# Mutations in a minibinder against bacterial shikimate kinase

Target, bacterial shikimate kinase: MKKIFLIGMTGAGKTTIGKLLAENINKDFEDLDETVERKYALSIKDIFSKYGEVRFREAESDALMNSSGDIISCGGGIILNKKNRDYIKKGLSFFLNVDLAELEKRLRYQKNRPLLNNANLKETLASLWEKRENIYLQTADHVISVKDGSPKEIMKKISGYIK

Starting binder: NMSLEELIKELKELIQELIDVIKNYIKNDDDSDDLYEVLEEVKGIAKDIIEIIERILKRDDLSEEERKKYKKMLEQWKDVLKAIRMMMGL

The two are predicted to dock like this:
């Protein structure tokens, strides 16, 4: 059976939805962040503090490629590494998409907070954000909007693509 | 050790460097495995910008208007750093 990967930003509900899906189809769930934490006996935060971000990214890739679960919840930055993307593409992947227009709006136009006055800088940062978004879209087999669905409803949408 | 003028010059250069790094990456769009490296570089430059602004704010020779300007700029760059970290999944 192909491994099922859930990708998306932190807060997209990957772990909650992944556990529901695994229970629904009687398969094993794995959260890669938890796998890394168990290996180091440290929280992700403490791994960063003690070993740095590069070491965490290496551990993340190793956990992905050695993963044993059937349904795998991936960290939000996992798609930034090409080897990780290539591995995920061998399975069946779902991008759990939080409404990025809403997040972008919150970051750009917070009326109660200072705005960046450099239009060139704003445009440049927006282009980088769009580039990152395209990598999610190119990596995933399916895009699932989590905007108006409960975790159970989203799990059912995903299970429809599996069967 | 740096004069106010030298700090302001370095600030402008760092901002331009950040813009140039991103624009060069966007133009050379044939290698998506560079995105992590670009984000790391941009994060580092943003941290340097914040540090320079903090050094400017520690000076005694700022006018009240200049101090308000750089305090506002500091908040803006902290928000930019947060956005960069979000892009990195942090």

Nothing here is measured experimentally; all structures and effects on binding are computational predictions.

## A83F

A83, in binder helix 3, only grazes target L107 and W129. A83F is predicted to be favorable for binding, and this mutant becomes the working design. The new ring rests against target L125 and W129, probably filling hydrophobic space that a methyl group leaves empty.

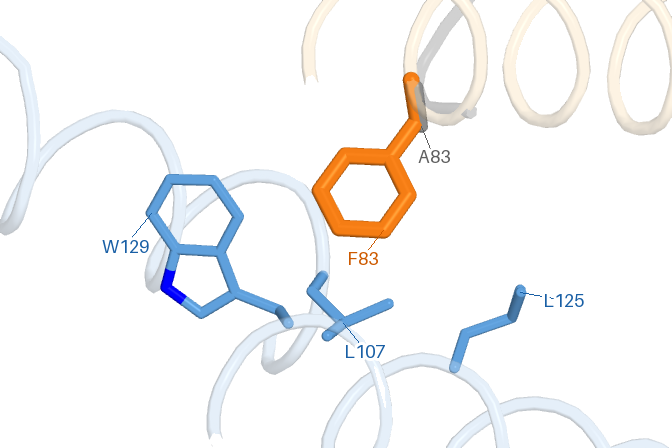
A83F beside target L107, L125 and W129, with the old side chain gray, the new one orange and target residues blue. In every panel, a dashed line is a polar contact in that particular model; the text counts only contacts that most of the models share.

## N28S

N28, in binder helix 1, makes marginal contact with target K131. With N28S applied, predicted binding is maintained, and the working design stays as it is. Serine has no lasting target contact, suggesting that neither small polar side chain contributes much here.

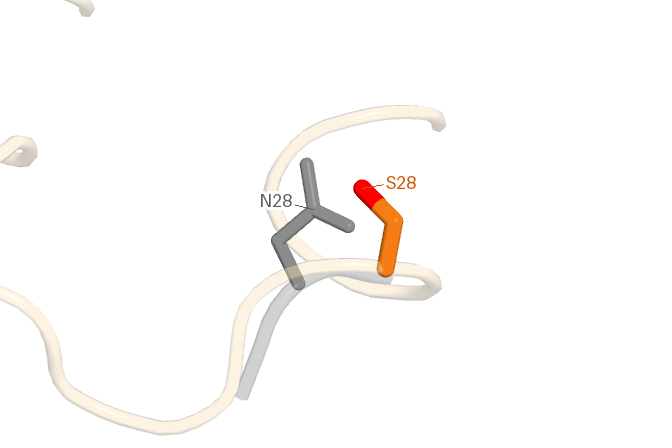
N28S, with no target residue near enough to be drawn.

## E10L, I26L and Q76E

Binder E10 has no steady target contact, I26 lies against target S127, and Q76 touches target R113 and hydrogen-bonds to its backbone. As far as predicted binding goes, the combination of E10L, I26L and Q76E is neutral, and it is not retained. L10 remains unengaged, L26 meets target S127 and K131, and E76 only brushes target P114, L115 and L116. The hydrogen bond appears dispensable, unless another mutation offsets its loss.

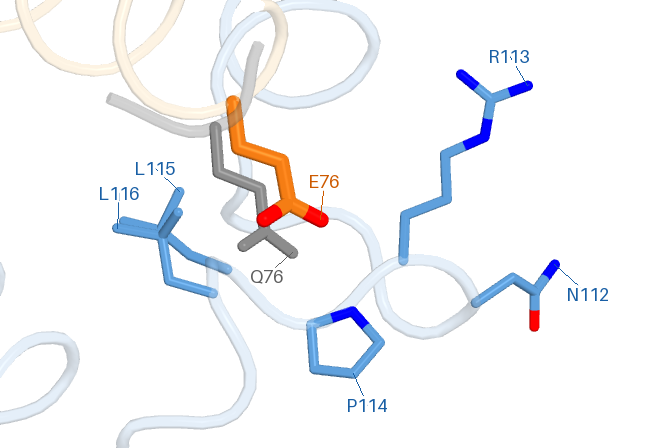
Q76E beside the target stretch from N112 to L116.

## S32P, Y36E, Q76E and R85E

Binder Y36, in helix 2, rests on target L80, and Q76 engages target R113, while binder S32 and R85 lack steady partners. Together, S32P, Y36E, Q76E and R85E are expected to strengthen the complex, and all are carried forward.

P32 now meets target I135. E36 keeps the L80 contact and forms a salt bridge with target R57, despite lying near the like-charged target E53. E76 makes only glancing contacts, and E85 has no steady one. The helix 2 contacts plausibly explain the gain, but no mutation is isolated.

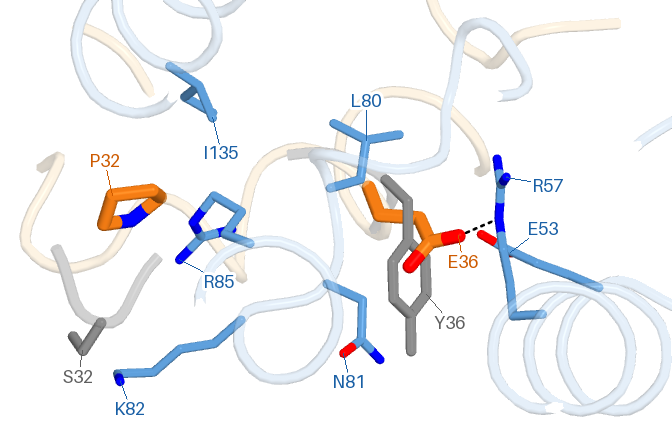
Y36E and S32P with target residues including E53, R57, L80 and I135.

## M88L and L90I

Near the binder's C terminus, M88 hydrogen-bonds through its backbone to target R57, and L90 leans on target F48. The pair M88L and L90I is predicted to be favorable for binding and joins the working design. Both contacts persist, while binder E40 gains contact with target E53 and binder M86 loses target L107. These shifts do not clearly explain the improvement.

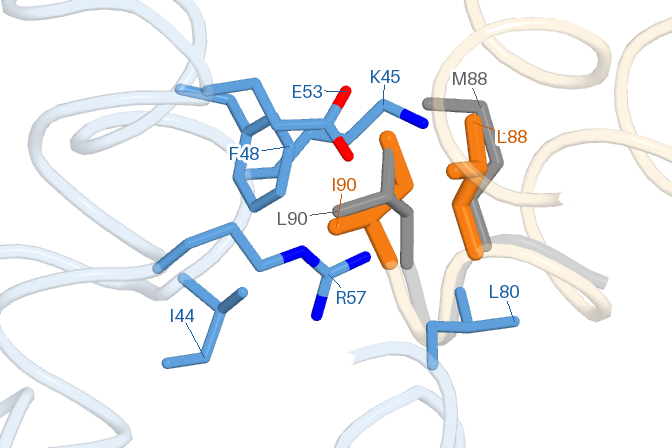
M88L and L90I with target residues including I44, F48 and R57.

## L11A, L35E and E36K

Binder L11 has no steady target partner, L35 touches target L80, L128 and R132, and E36 touches target L80 and pairs with R57. With L11A, L35E and E36K applied, predicted binding is enhanced, and all three are kept.

E35 retains the L80 contact and forms a salt bridge with target R132. K36 gives up the R57 bridge but lies against target E53 and hydrogen-bonds to the L80 backbone. Better charge matching is a likely cause, since each new helix 2 residue faces an opposite charge, although their shares cannot be separated.

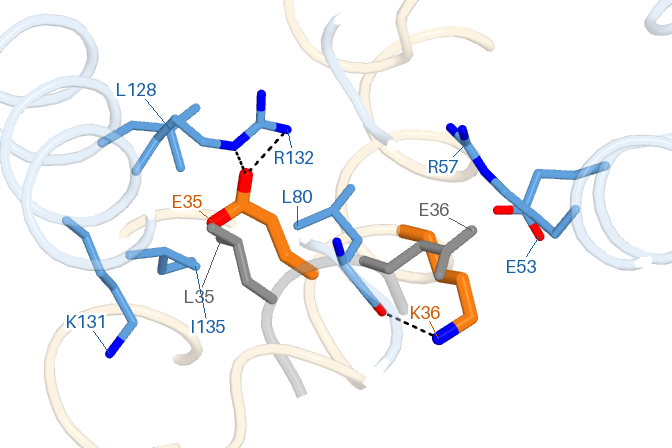
L35E and E36K with target residues including E53, R57, L80 and R132.

## Y25E, E35K, K36R and Y70F

Binder Y25 covers target L128 and K131, E35 pairs with target R132, K36 engages target E53 and L80, and Y70 has no regular target contact. As far as predicted binding goes, the set Y25E, E35K, K36R and Y70F is strongly detrimental and is discarded. The mutant cannot be placed reliably on the target, so its contacts are unknown. A positive charge facing R132 and the loss of an aromatic ring over L128 are possible causes.

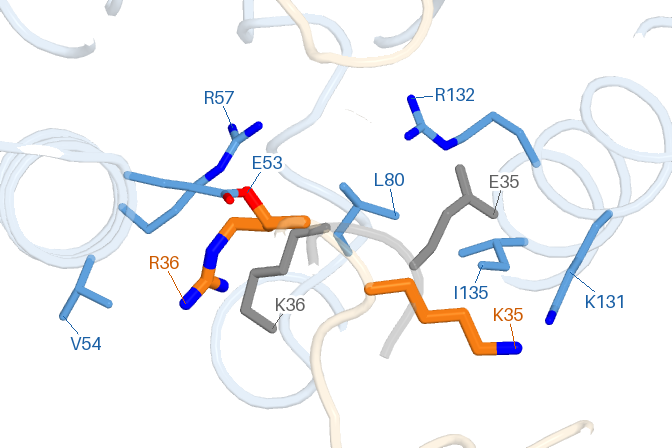
K36R and E35K with target residues including E53, R57, L80 and R132.

## D29S and D33Y

The backbone of binder loop residue D29 hydrogen-bonds to target K131. Binder D33, in helix 2, touches target N81 and K82, bonds to the K82 backbone and forms a salt bridge with target R85. D29S with D33Y is expected to weaken the complex and is not adopted.

S29 preserves the backbone bond, whereas Y33 lies on target L80 and N81 without the aspartate's hydrogen bond or salt bridge. Aromatic packing seems a poor substitute for that polar network.

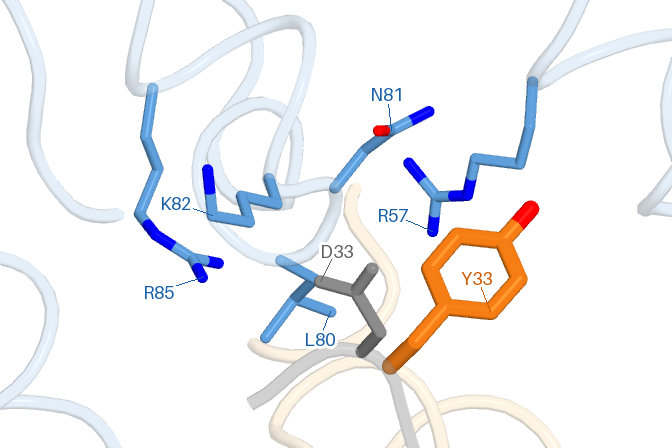
D33Y with target R57, L80, N81, K82 and R85.

## D33V

This mutant changes only binder D33, the partner of target N81, K82 and R85. D33V is predicted to be highly unfavorable for binding, so aspartate stays. Valine finds no stable contact, binder P32 loses target R85 and I135, and binder D29 loses its bond to target K131. The aspartate therefore appears to anchor this whole segment.

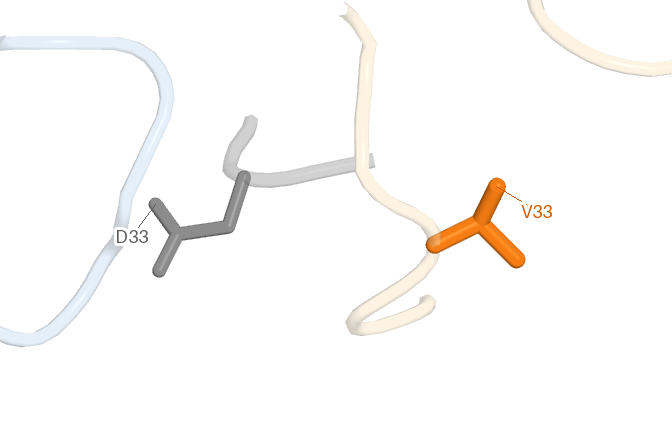
D33V, with the old binder laid onto the new pose and no target residue close enough to be drawn.

## K69P and L88M

In binder helix 3, K69 has no steady target contact, while L88 touches target F48 and bonds through its backbone to target R57. With K69P and L88M applied, predicted binding is maintained, and neither is carried forward. M88 makes the same contacts, suggesting that either aliphatic side chain fits. Proline often disrupts helices, but no net cost is apparent here.

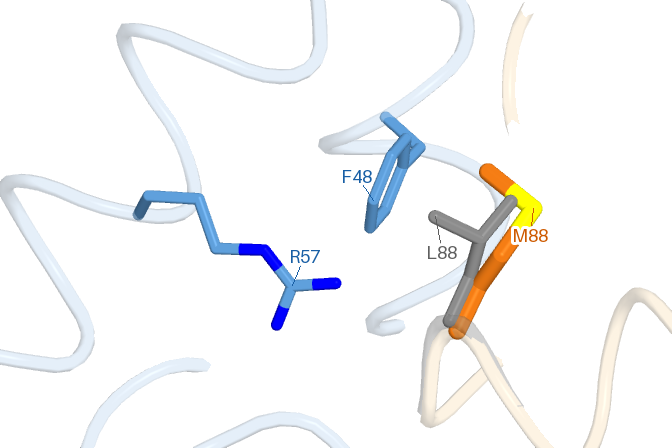
L88M with target F48 and R57.

## P32Y, Y70M and V80T

Binder P32 sits against target R85 and I135, V80 meets target L125, and Y70 has no steady partner. As far as predicted binding goes, combining P32Y, Y70M and V80T is severely detrimental, and the working design is unchanged.

Y32 reaches target K131, I135 and Q138, hydrogen-bonding to the last, while T80 scarcely meets L125 and M70 stays unengaged. Binder D29, K36 and E85 lose polar links to target K131, L80 and K45, respectively. The bulky tyrosine may displace the binder, and polar threonine may suit L125 poorly.

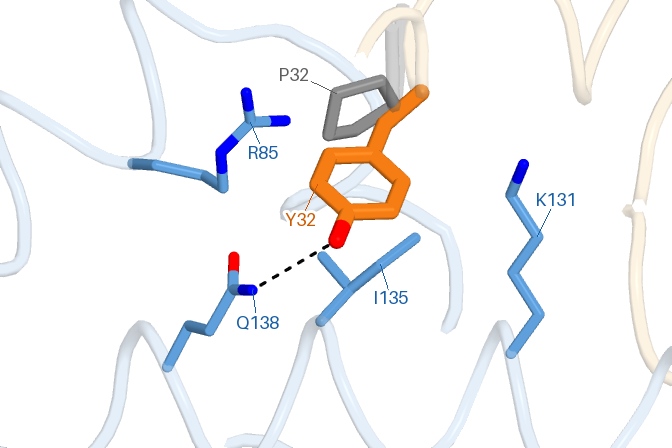
P32Y with target R85, K131, I135 and Q138.

## E40H and F83Y

Binder E40, in helix 2, lies near the like-charged target E53, and F83 at this stage rests on target L103. E40H with F83Y is expected to weaken the complex and is set aside.

H40 touches target F48 and hydrogen-bonds to E53, and Y83 contacts target M9, L100, L103 and W129. However, binder I26 loses target L128, and K36 loses its bond to target L80. Placing a hydroxyl among nonpolar residues may outweigh the added contacts, though either mutation could be responsible.

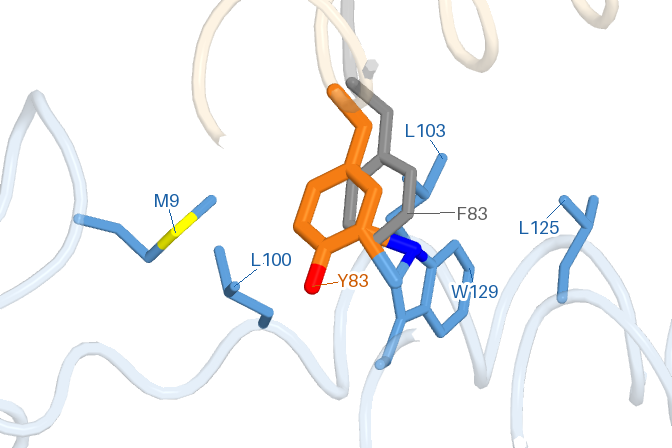
F83Y with target M9, L100, L103, L125 and W129.

## A11W and L88Y

Binder A11 lacks a steady target contact, and L88 engages target F48 and R57. The pair A11W and L88Y is predicted to be unfavorable for binding and is dropped. W11 finds no target partner, while Y88 keeps the leucine's contacts and adds target E53. Binder I26 again loses target L128. The contacts give no clear explanation, although either large ring could disturb helix packing.

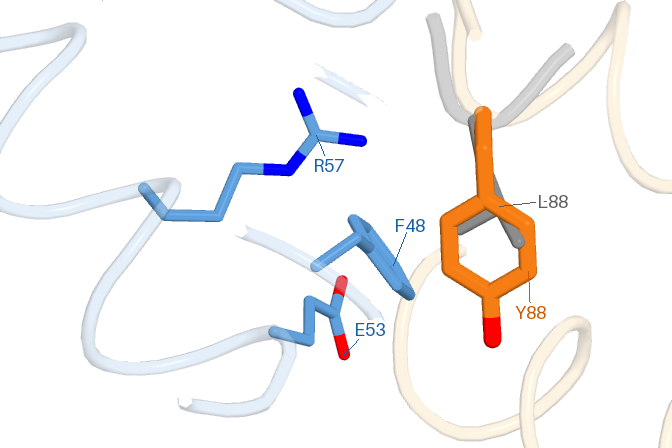
L88Y with target F48, E53 and R57.

## K12R and I19M

In binder helix 1, K12 has no persistent target contact and I19 touches target L121. With K12R and I19M applied, predicted binding is about the same, and the mutations are not kept. R12 reaches target L116, and M19 meets target N120 as well as L121. These additions may be too peripheral to matter.

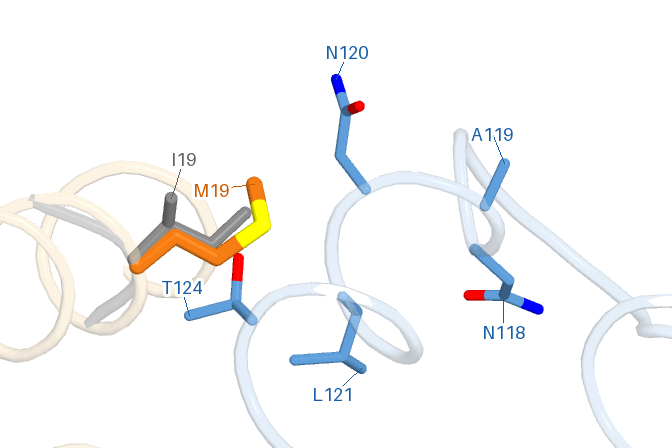
I19M with target N118, A119, N120, L121 and T124.

## G89H

G89, in the binder's C-terminal loop, only skims target I44, G76 and G77. As far as predicted binding goes, G89H is detrimental, so glycine remains. Histidine hydrogen-bonds to the target's T10, D33 and G76 backbone and touches its G75. Meanwhile, binder E85 loses its salt bridge with target K45, and I90 loses target I44. Making room for the side chain probably pulls the C terminus from more useful contacts.

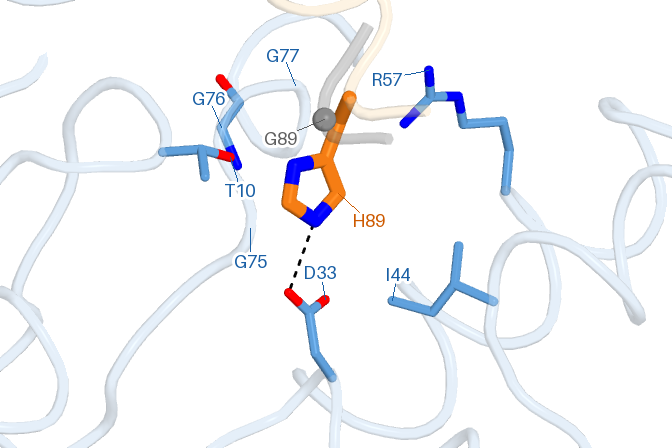
G89H with target residues including T10, D33, I44, G75 and G76.

## Final design: L11A, S32P, L35E, Y36K, Q76E, A83F, R85E, M88L and L90I

The best design overall is the one reached with L11A, L35E and E36K. It is predicted to bind far better than the starting binder, with a confidently modelled interface.

Final sequence: NMSLEELIKEAKELIQELIDVIKNYIKNDDDPDDEKEVLEEVKGIAKDIIEIIERILKRDDLSEEERKKYKKMLEEWKDVLKFIEMMLGI

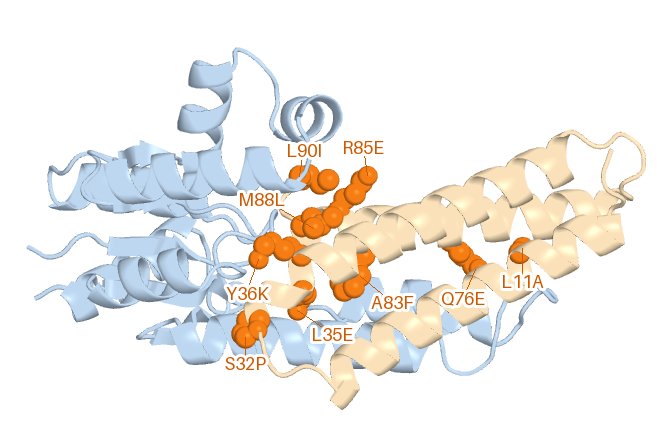
The final complex, with the target pale blue, the binder pale orange and side chains that differ from the start as orange spheres.

The predictions favor a hydrophobic face in which binder I19, I22, Y25, I26, W77, V80 and M87 cover the target helix bearing L121, L125 and L128. Phenylalanine at binder position 83 extends this face and is the only gain traced to a single mutation. At the binder's C terminus, they favor aliphatic residues at 88 and 90 against target F48, with glycine between them.

On binder helix 2, the favored pattern is a compact proline at 32 followed by matched charges: aspartate at 33 for target K82 and R85, glutamate at 35 for target R132, and lysine at 36 beside target E53.

The clearest changes to avoid are D33V and G89H. Combined mutants also caution against aromatic bulk at binder positions 32, 33 and 88, hydroxyl groups at 80 and 83, glutamate at 25 and lysine at 35. Added contacts do not reliably improve predicted binding, particularly when they displace existing salt bridges and hydrogen bonds.